# Fitting a minibinder to a pentatricopeptide repeat protein

A surface that mixes hydrocarbon with charge poses a double problem: a binder must cover the nonpolar patches without stranding polar groups away from water. The site considered here, where valines, leucine and methionines lie beside acidic side chains, belongs to the pentatricopeptide repeat-containing protein At1g63150-like isoform X1 of Prosopis cineraria.

Target sequence, possibly one domain of the protein: MGCQPGTITLTTLMKGLCINNDIGKALDFYGDLTAKEFQLDVISYGTLVNGLCKTGKTRCAVKLPQNMARGRLKPNLVMYSTIIDGFCKEGLITEASDLFHEMIGHGISPNVVTYNSLINGLCCMYKWLEAAKLFNQMRLKGINPNVCTFNILVDAFCKEGSVTKVEAVVGMMMKYDIKPDVVTYNTLIDEYCWINNVDKSRVV

Starting minibinder, 83 residues: MSVEDEVERILRRYSRYPFVRSTLREFRRARRRLRGASPRRRRNIALFYILLVFIRFRARYRGGRRPSPDLREMLRELQALAA

The two are predicted to dock like this:
Amino acid sequence: MGCQPGTITLTTLMKGLCINNDIGKALDFYGDLTAKEFQLDVISYGTLVNGLCKTGKTRCAVKLPQNMARGRLKPNLVMYSTIIDGFCKEGLITEASDLFHEMIGHGISPNVVTYNSLINGLCCMYKWLEAAKLFNQMRLKGINPNVCTFNILVDAFCKEGSVTKVEAVVGMMMKYDIKPDVVTYNTLIDEYCWINNVDKSRVV
Amino acid sequence: MSVEDEVERILRRYSRYPFVRSTLREFRRARRRLRGASPRRRRNIALFYILLVFIRFRARYRGGRRPSPDLREMLRELQALAA
Repeated sequence: MGCQPGTITLTTLMKGLCINNDIGKALDFYGDLTAKEFQLDVISYGTLVNGLCKTGKTRCAVKLPQNMARGRLKPNLVMYSTIIDGFCKEGLITEASDLFHEMIGHGISPNVVTYNSLINGLCCMYKWLEAAKLFNQMRLKGINPNVCTFNILVDAFCKEGSVTKVEAVVGMMMKYDIKPDVVTYNTLIDEYCWINNVDKSRVV
Repeated sequence: MSVEDEVERILRRYSRYPFVRSTLREFRRARRRLRGASPRRRRNIALFYILLVFIRFRARYRGGRRPSPDLREMLRELQALAA
């Protein structure tokens, strides 16, 4: 490691490239730093992983935990969960599931965020039974569902068209005193959705 | 005026619609059952009934039925309380 100000500057530049959607330049910069044997910190790896996943390049991010391990840095729960979520959002549910089992095999226990990502990915692929099994598994392991978990289920059952199941999920939220949030309302009924449908119907 | 009082007032204003009227009846029953509950729990119950209105509205108008403009106004008022 050079001087401390140089490390802070490099981390700041990495974040700036990722925020501006210059992920290609961020990867080039990462490559230059590793070629010069400059050791990145956990924050820099996290920034890269997040940038790659947000731009739909999660397959590129999956190798970064391996590179961290070679640099004697331990990948953490947040990093695995970010990549799993990226795979789910890209529709790569098999890869997400494989990584989920890999993190467990490395002794890193999934949390509610990890379960929510995988449950949501399964629901988006219309794999309702697999999502229900995973929901029950998290509860049996003592990992409590949160408002995000219920938002995922409400959205899924709304898409299925089952009002009875949606009301049952809301009843469960109420029983556990889990407060609905702005995401709950925006996920269910977007004011844009029915206002724009009426407006578009009149115009079109 | 409490959030639960505001929700009940709004539902009463739009109770000519059957799904609103049934939701109001359910809400009033829940309020009576939980009169001794904490202010936080009573507020959370009101938020859940706002959510039920949205669910029931979506189910009723999902199939291309056109809602009246005042129902959209009701939803805007309820959403502002949930913010």

All structures and outcomes below were computed rather than measured, and remain unverified predictions.

The binder met the target mainly through its third helix. Each step was compared with the parent sequence, meaning the best design up to that point. All substitutions were in the binder, and residues numbered above 83 belong to the target.

## 1. Positions 48, 51 and 58

The first step combined Phe48Val, Leu51Asp and Arg58Trp. Phe48 had rested on the target's Met173, Met174, Ile178 and Pro180, Leu51 on Val170, Pro180, Thr184, Tyr185 and Leu188, and Arg58 on Cys158. Predicted binding was greatly diminished, and the parent sequence was kept. No reliable binding geometry emerged. Burying aspartate in leucine's nonpolar seat was a plausible cause, though the three changes could not be separated.

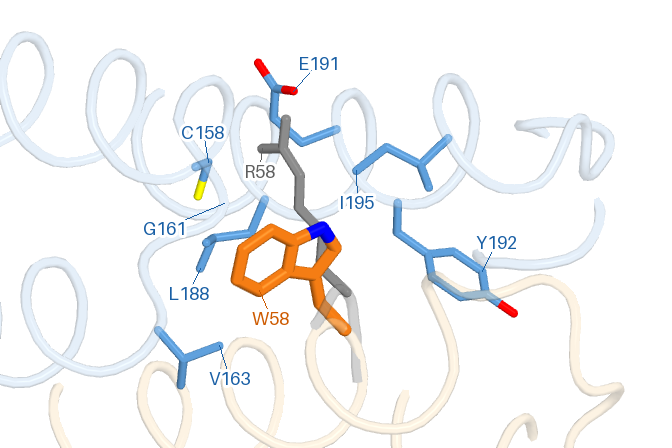
Arg58Trp near the target's Cys158, Glu191 and Tyr192, with the old side chain gray, the new one orange and target residues blue. Throughout, dashed lines are the polar contacts of just the one model drawn; the description keeps to bonds found in a majority of the models.

## 2. Positions 50, 55 and 59

Ile50Arg, Ile55Asp and Ala59Phe replaced residues lying, respectively, against the target's Tyr185, its Val166, Val170 and Leu188, and its Val163. The set weakened the predicted interaction severely and was discarded. The model could not place the binder with confidence. Stripping water from charged groups on a nonpolar surface may have been costly, and phenylalanine may have crowded a space suited to alanine.

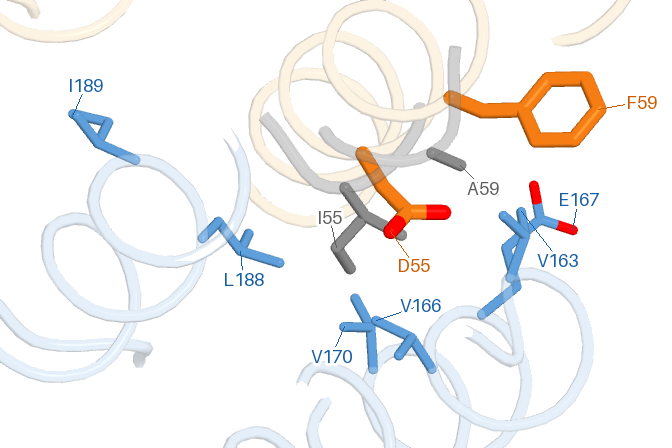
Ile55Asp and Ala59Phe near the target's Val163, Val166, Val170 and Leu188.

## 3. Positions 49 and 51

Tyr49Ala removed a ring that only grazed the target's Met174, while Leu51Lys altered the leucine seated among Val170, Pro180, Tyr185 and Leu188. In predicted binding, the pair fell far short of the parent sequence and was dropped. Again the complex had no dependable arrangement. Charges of both signs at position 51 had now accompanied large losses, suggesting a need for hydrocarbon there.

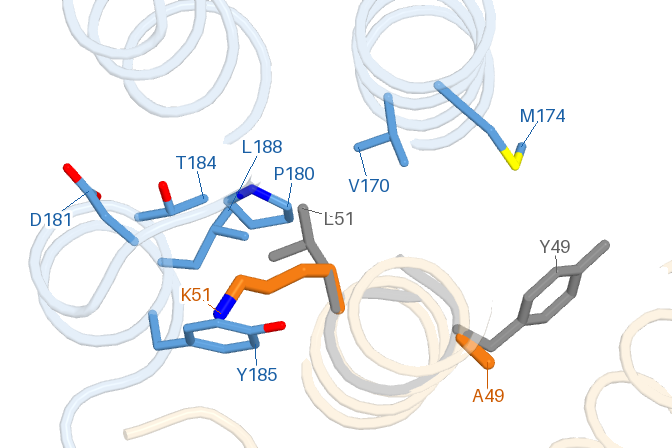
Leu51Lys and Tyr49Ala, laid onto the earlier design's pose, near the target's Met174, Pro180, Tyr185 and Leu188.

## 4. Positions 55 and 62

Ile55Trp was paired with Arg62Leu. Ile55 had occupied the target's Val166, Val170 and Leu188 patch, and Arg62, in a loop, had touched Gly161. Predicted affinity declined, so the parent sequence stood. Tryptophan left Val170 and reached Cys158, Val163 and Glu167, while Leu62 found no lasting partner. The binder shifted and its Ala59 lost Val163, as might happen if the indole was too bulky.

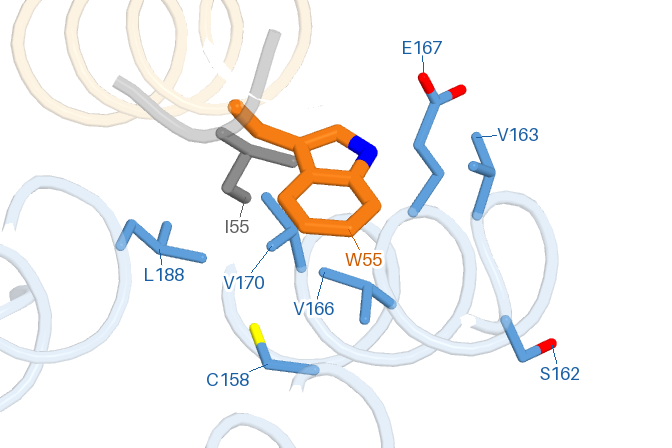
Ile55Trp near the target's Cys158, Val163, Val166, Glu167 and Leu188.

## 5. Positions 41 and 55

Arg41Lys changed the residue that formed a salt bridge with the target's Asp177, and Ile55Tyr put a phenol in place of the isoleucine on Val166, Val170 and Leu188. With both installed, computed affinity fell, and neither was retained. The binder's placement was too uncertain to assign contacts. Ring bulk or the loss of arginine's broad hydrogen-bonding group could have been responsible.

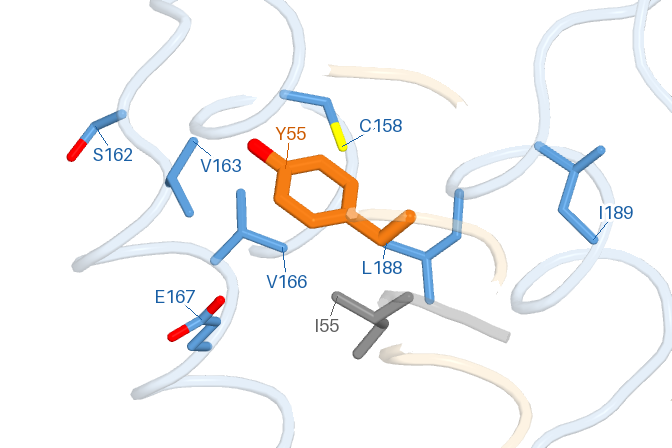
Ile55Tyr near the target's Val163, Val166, Glu167 and Leu188.

## 6. Positions 45, 75 and 82

This step comprised Ile45Val, Leu75Phe and Ala82Arg. Ile45 had touched the target's Met174 and Ala82 its Tyr185, whereas Leu75 had no regular partner. The result was predicted to be about as good a binder, and the parent sequence stayed. Val45 and Arg82 kept the old contacts, Phe75 made no lasting one, and the binder's Arg41 gained a hydrogen bond to the Met174 backbone. These positions apparently allowed some variation in size.

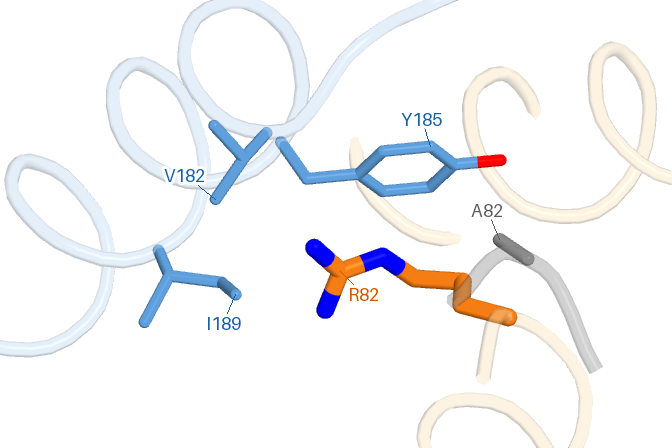
Ala82Arg near the target's Val182, Tyr185 and Ile189.

## 7. Positions 48 and 67

Phe48Tyr added a hydroxyl to the ring lying on the target's Met173, Met174, Ile178 and Pro180, and Pro67Tyr changed a loop residue without steady contacts. Predicted binding was essentially unaffected, and the pair was not adopted. Tyr48 kept much of the packing and hydrogen-bonded to the backbone of Met173 and Ile178, while Tyr67 brushed Ile195 and Asn196. The new bonds perhaps only repaid the cost of desolvating the hydroxyl.

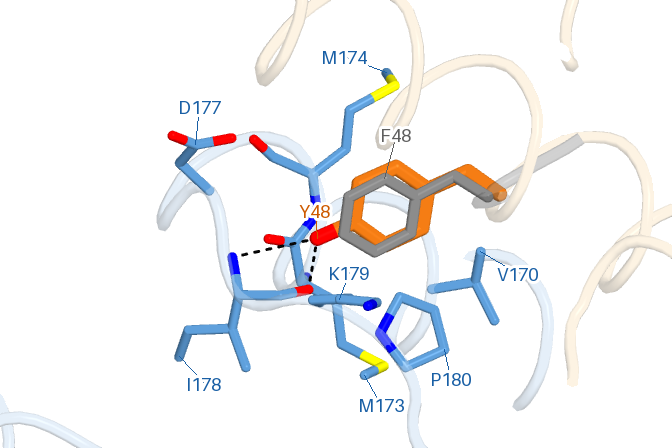
Phe48Tyr near the target's Met173, Met174, Ile178 and Pro180.

## 8. Positions 47 and 75

Leu47Ala and Leu75Ala shortened two leucines. Leu47 had lain against the target's Lys179 and Pro180, with a backbone hydrogen bond to Tyr185, and Leu75 had no persistent contact. The pair strengthened the predicted interaction and gave the new parent sequence. Ala47 lost Lys179 but kept Pro180 and the hydrogen bond, and Ala75 just reached Ile195. Less bulk may have let the helices settle, but the contacts did not explain the gain.

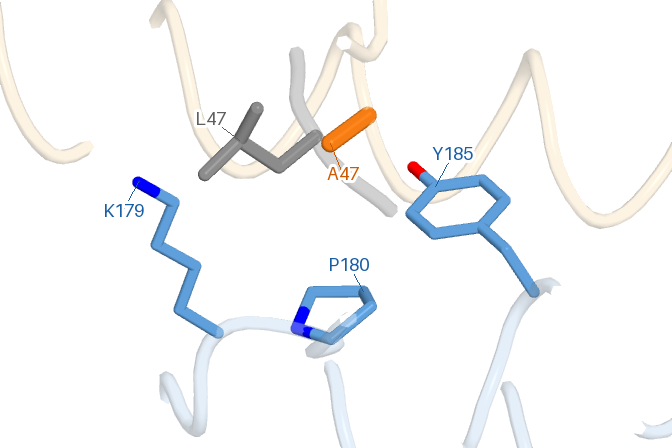
Leu47Ala near the target's Lys179, Pro180 and Tyr185.

## 9. Positions 41 and 57

Arg41Asn and Phe57Met replaced residues that, in the new parent sequence, rested on the target's Asp177 and Trp194, respectively. The variant underperformed in predicted binding and was set aside. Met57 still met Trp194, but Asn41 had no stable contact. A short, neutral amide probably could not replace arginine beside a carboxylate, although losing the ring at 57 may also have mattered.

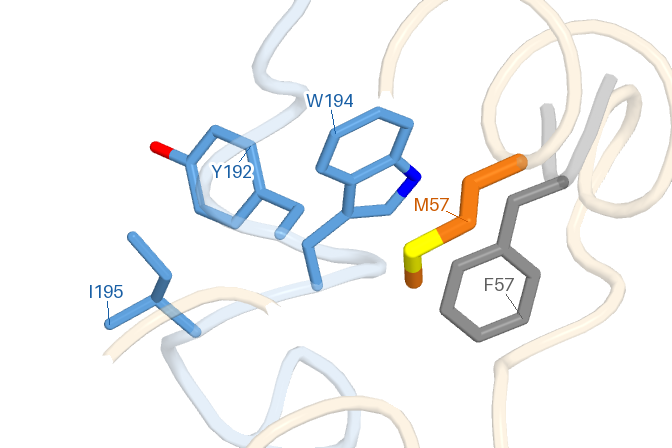
Phe57Met near the target's Tyr192, Trp194 and Ile195.

## 10. Positions 55 and 58

Ile55Phe came with Arg58Ser. Ile55 still lay on the target's Val166, Val170 and Leu188, while Arg58 engaged Cys158 and Tyr192 and formed a salt bridge with Glu191. Computed affinity declined steeply from the parent sequence, which was kept. Ser58 touched Tyr192 and hydrogen-bonded to the Leu188 backbone, but the salt bridge was gone. Phe55 traded Val170 for Val163 and Glu167, and the binder's Ala59 again lost Val163. Crowding and lost charge pairing may both have contributed.

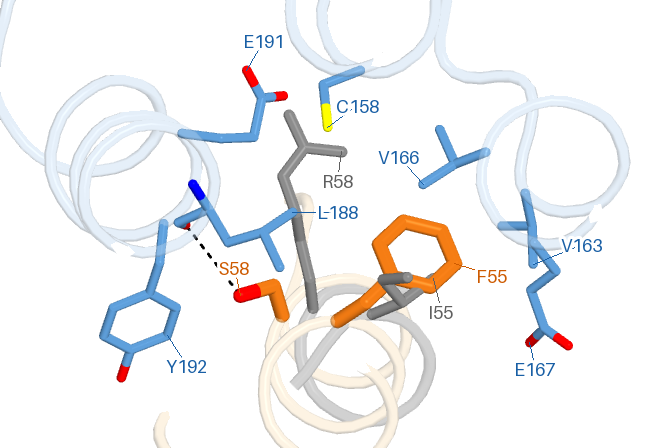
Ile55Phe and Arg58Ser near the target's Cys158, Val163, Leu188, Glu191 and Tyr192.

## 11. Positions 34, 55 and 79

Leu34Asp, Ile55Val and Gln79Leu were made together. Leu34, on the second helix, had no steady target contact, Ile55 covered Val166, Val170 and Leu188, and Gln79, on the fourth helix, touched Ile189. Predicted affinity rose, and all three were carried forward. Val55 kept Val166 and Leu188, Leu79 lay on both Tyr185 and Ile189, and Asp34 remained unengaged. An easier fit at 55 or better nonpolar cover at 79 could have accounted for the gain.

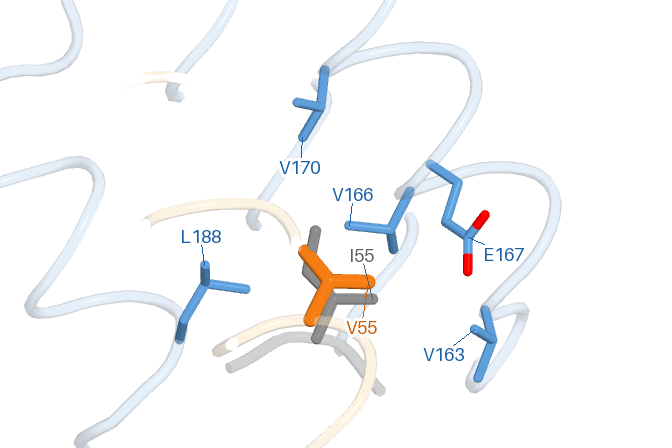
Ile55Val near the target's Val166, Val170 and Leu188.

## 12. Positions 61 and 72

Tyr61Phe altered a residue with no consistent partner, and Arg72Val one that leaned on the target's Trp194. They left a binder of about equal predicted strength, so the parent sequence remained. Val72 still touched Trp194, and the backbone of Phe61 hydrogen-bonded to Tyr192. The tryptophan contact seemed not to require a positive charge.

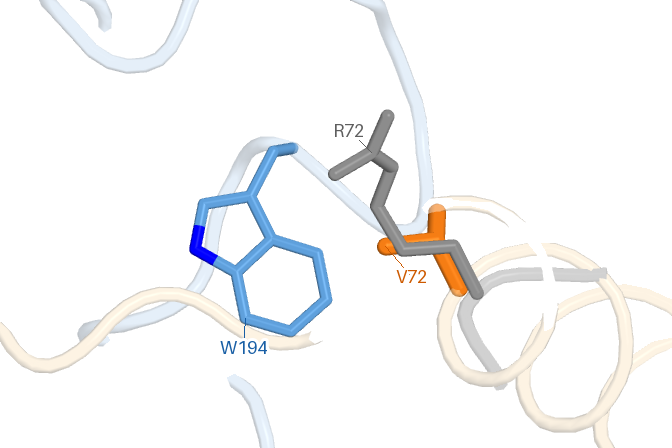
Arg72Val beside the target's Trp194.

## 13. Positions 41 and 72

Arg41Asn and Arg72Val were next combined. Arg41 had paired with the target's Asp177 and hydrogen-bonded to the Met174 backbone, and Arg72 had touched Trp194. Modelled binding was diminished, and the pair was rejected. Val72 kept its contact, but Asn41 scarcely reached Asp177, and the binder's Asn44 lost Lys179. Because Arg72Val had been tolerated in step 12, Arg41Asn was the likelier cause, in agreement with step 9.

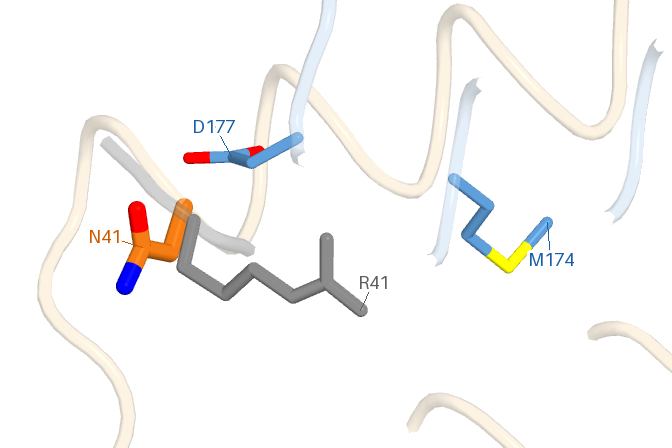
Arg41Asn near the target's Met174 and Asp177.

## 14. Positions 27 and 48

Phe27Tyr changed a residue without steady target contact, and Phe48Asn replaced the ring spanning the target's Met173, Met174, Asp177, Ile178 and Pro180. The predicted interaction strengthened, and this became the parent sequence. Tyr27 stayed unengaged, while Asn48 touched Val170, Met174 and Pro180 and hydrogen-bonded to the Ile178 backbone. Elsewhere on the binder, Asn44 gained a bond to the Asp177 backbone, Ala47 reached Lys179 and Leu51 reached Met173. Since tyrosine had also bonded to Ile178 without benefit, asparagine's compactness may have mattered, though Phe27Tyr could have contributed.

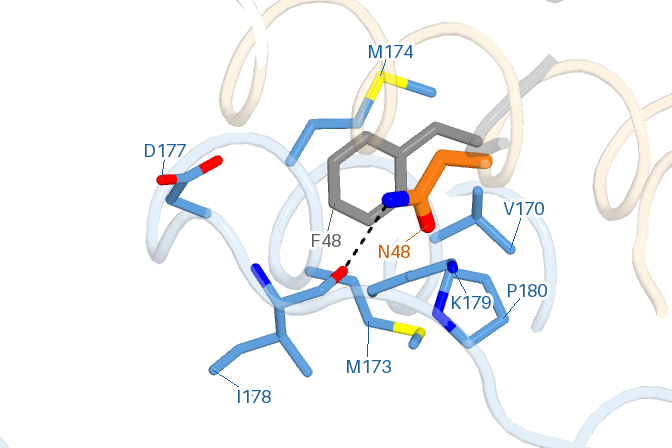
Phe48Asn near the target's Val170, Met174, Ile178 and Pro180.

## 15. Positions 45, 48 and 52

This step joined Ile45Met, Asn48Gln and Leu52Ile. Ile45 had touched the target's Met174, Asn48 had rested on Val170, Met174 and Pro180 while bonding to Ile178, and Leu52 had lain along Glu167. The set badly underperformed the parent sequence in predicted binding and was dropped. Gln48 kept the hydrogen bond but lost Val170, Met45 lost Met174, and Ile52 moved to Val170. The binder's Arg41 also lost its bond to the Met174 backbone. Conservative changes had apparently added up to a poorer fit.

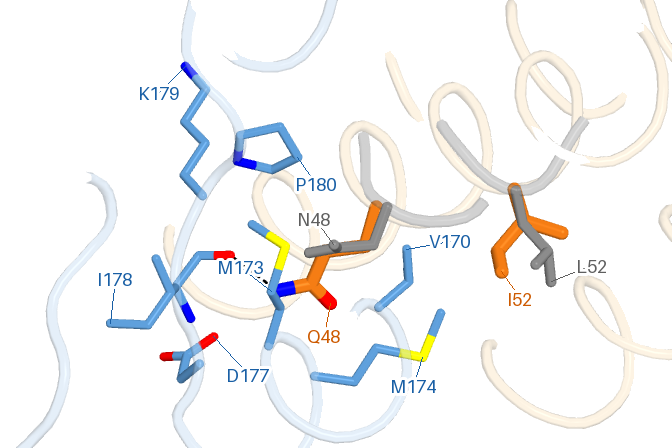
Asn48Gln and Leu52Ile near the target's Val170, Met174, Ile178 and Pro180.

## 16. Positions 45 and 73

Ile45Arg replaced the isoleucine on the target's Met174, and Glu73Asn changed a residue with no regular contact. Predicted affinity showed no real departure from the parent sequence, which was retained. Arg45 still lay on Met174, presumably through its aliphatic stem, and Asn73 stayed unengaged. The binder's Arg41 lost its salt bridge and hydrogen bond yet still touched Asp177, while Phe57 gained Ile195 and Arg58 gained Tyr192. These changes may have offset one another.

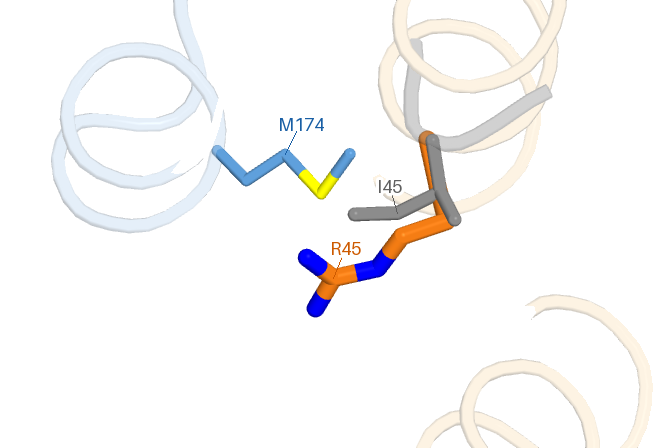
Ile45Arg beside the target's Met174.

## The resulting design

The best design was that of step 14, carrying Phe27Tyr, Leu34Asp, Leu47Ala, Phe48Asn, Ile55Val, Leu75Ala and Gln79Leu. Its interface was modelled with confidence, and its predicted binding far exceeded that of the start.

Final sequence: MSVEDEVERILRRYSRYPFVRSTLREYRRARRRDRGASPRRRRNIAANYILLVFVRFRARYRGGRRPSPDLREMARELLALAA

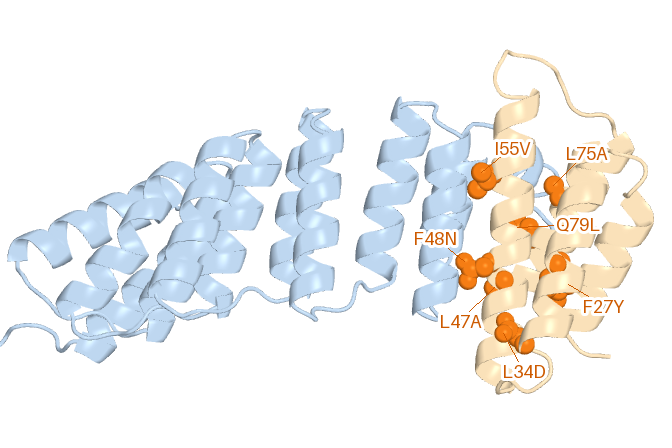
The final complex, with the target pale blue, the binder pale orange and side chains that differ from the start as orange spheres.

## What the target asked of a binder

The predictions favored a nonpolar core on the binder's third helix. Leu51 sat among the target's Val170, Met173, Pro180, Tyr185 and Leu188, flanked by Ile50 and Phe54, with Leu79 covering Ile189 from the fourth helix. Compact side chains were favored around it: alanine at 47 against Pro180, valine at 55 against Val166 and Leu188, and asparagine at 48, bonded to the Ile178 backbone.

At the margins, the predictions favored long, positive side chains. Arg41 faced the target's Asp177, supported by Arg40 and Asn44, while Arg56 paired with Glu167 and Arg58 lay on Cys158 and Leu188. Positions 45, 72 and 82 accepted some variety.

The predictions disfavored charge at 51 or 55, aromatic rings at 55, and replacement of Arg41 or Arg58. Because substitutions always came in groups, these preferences were inferences, firmest where the same pattern recurred with different partners.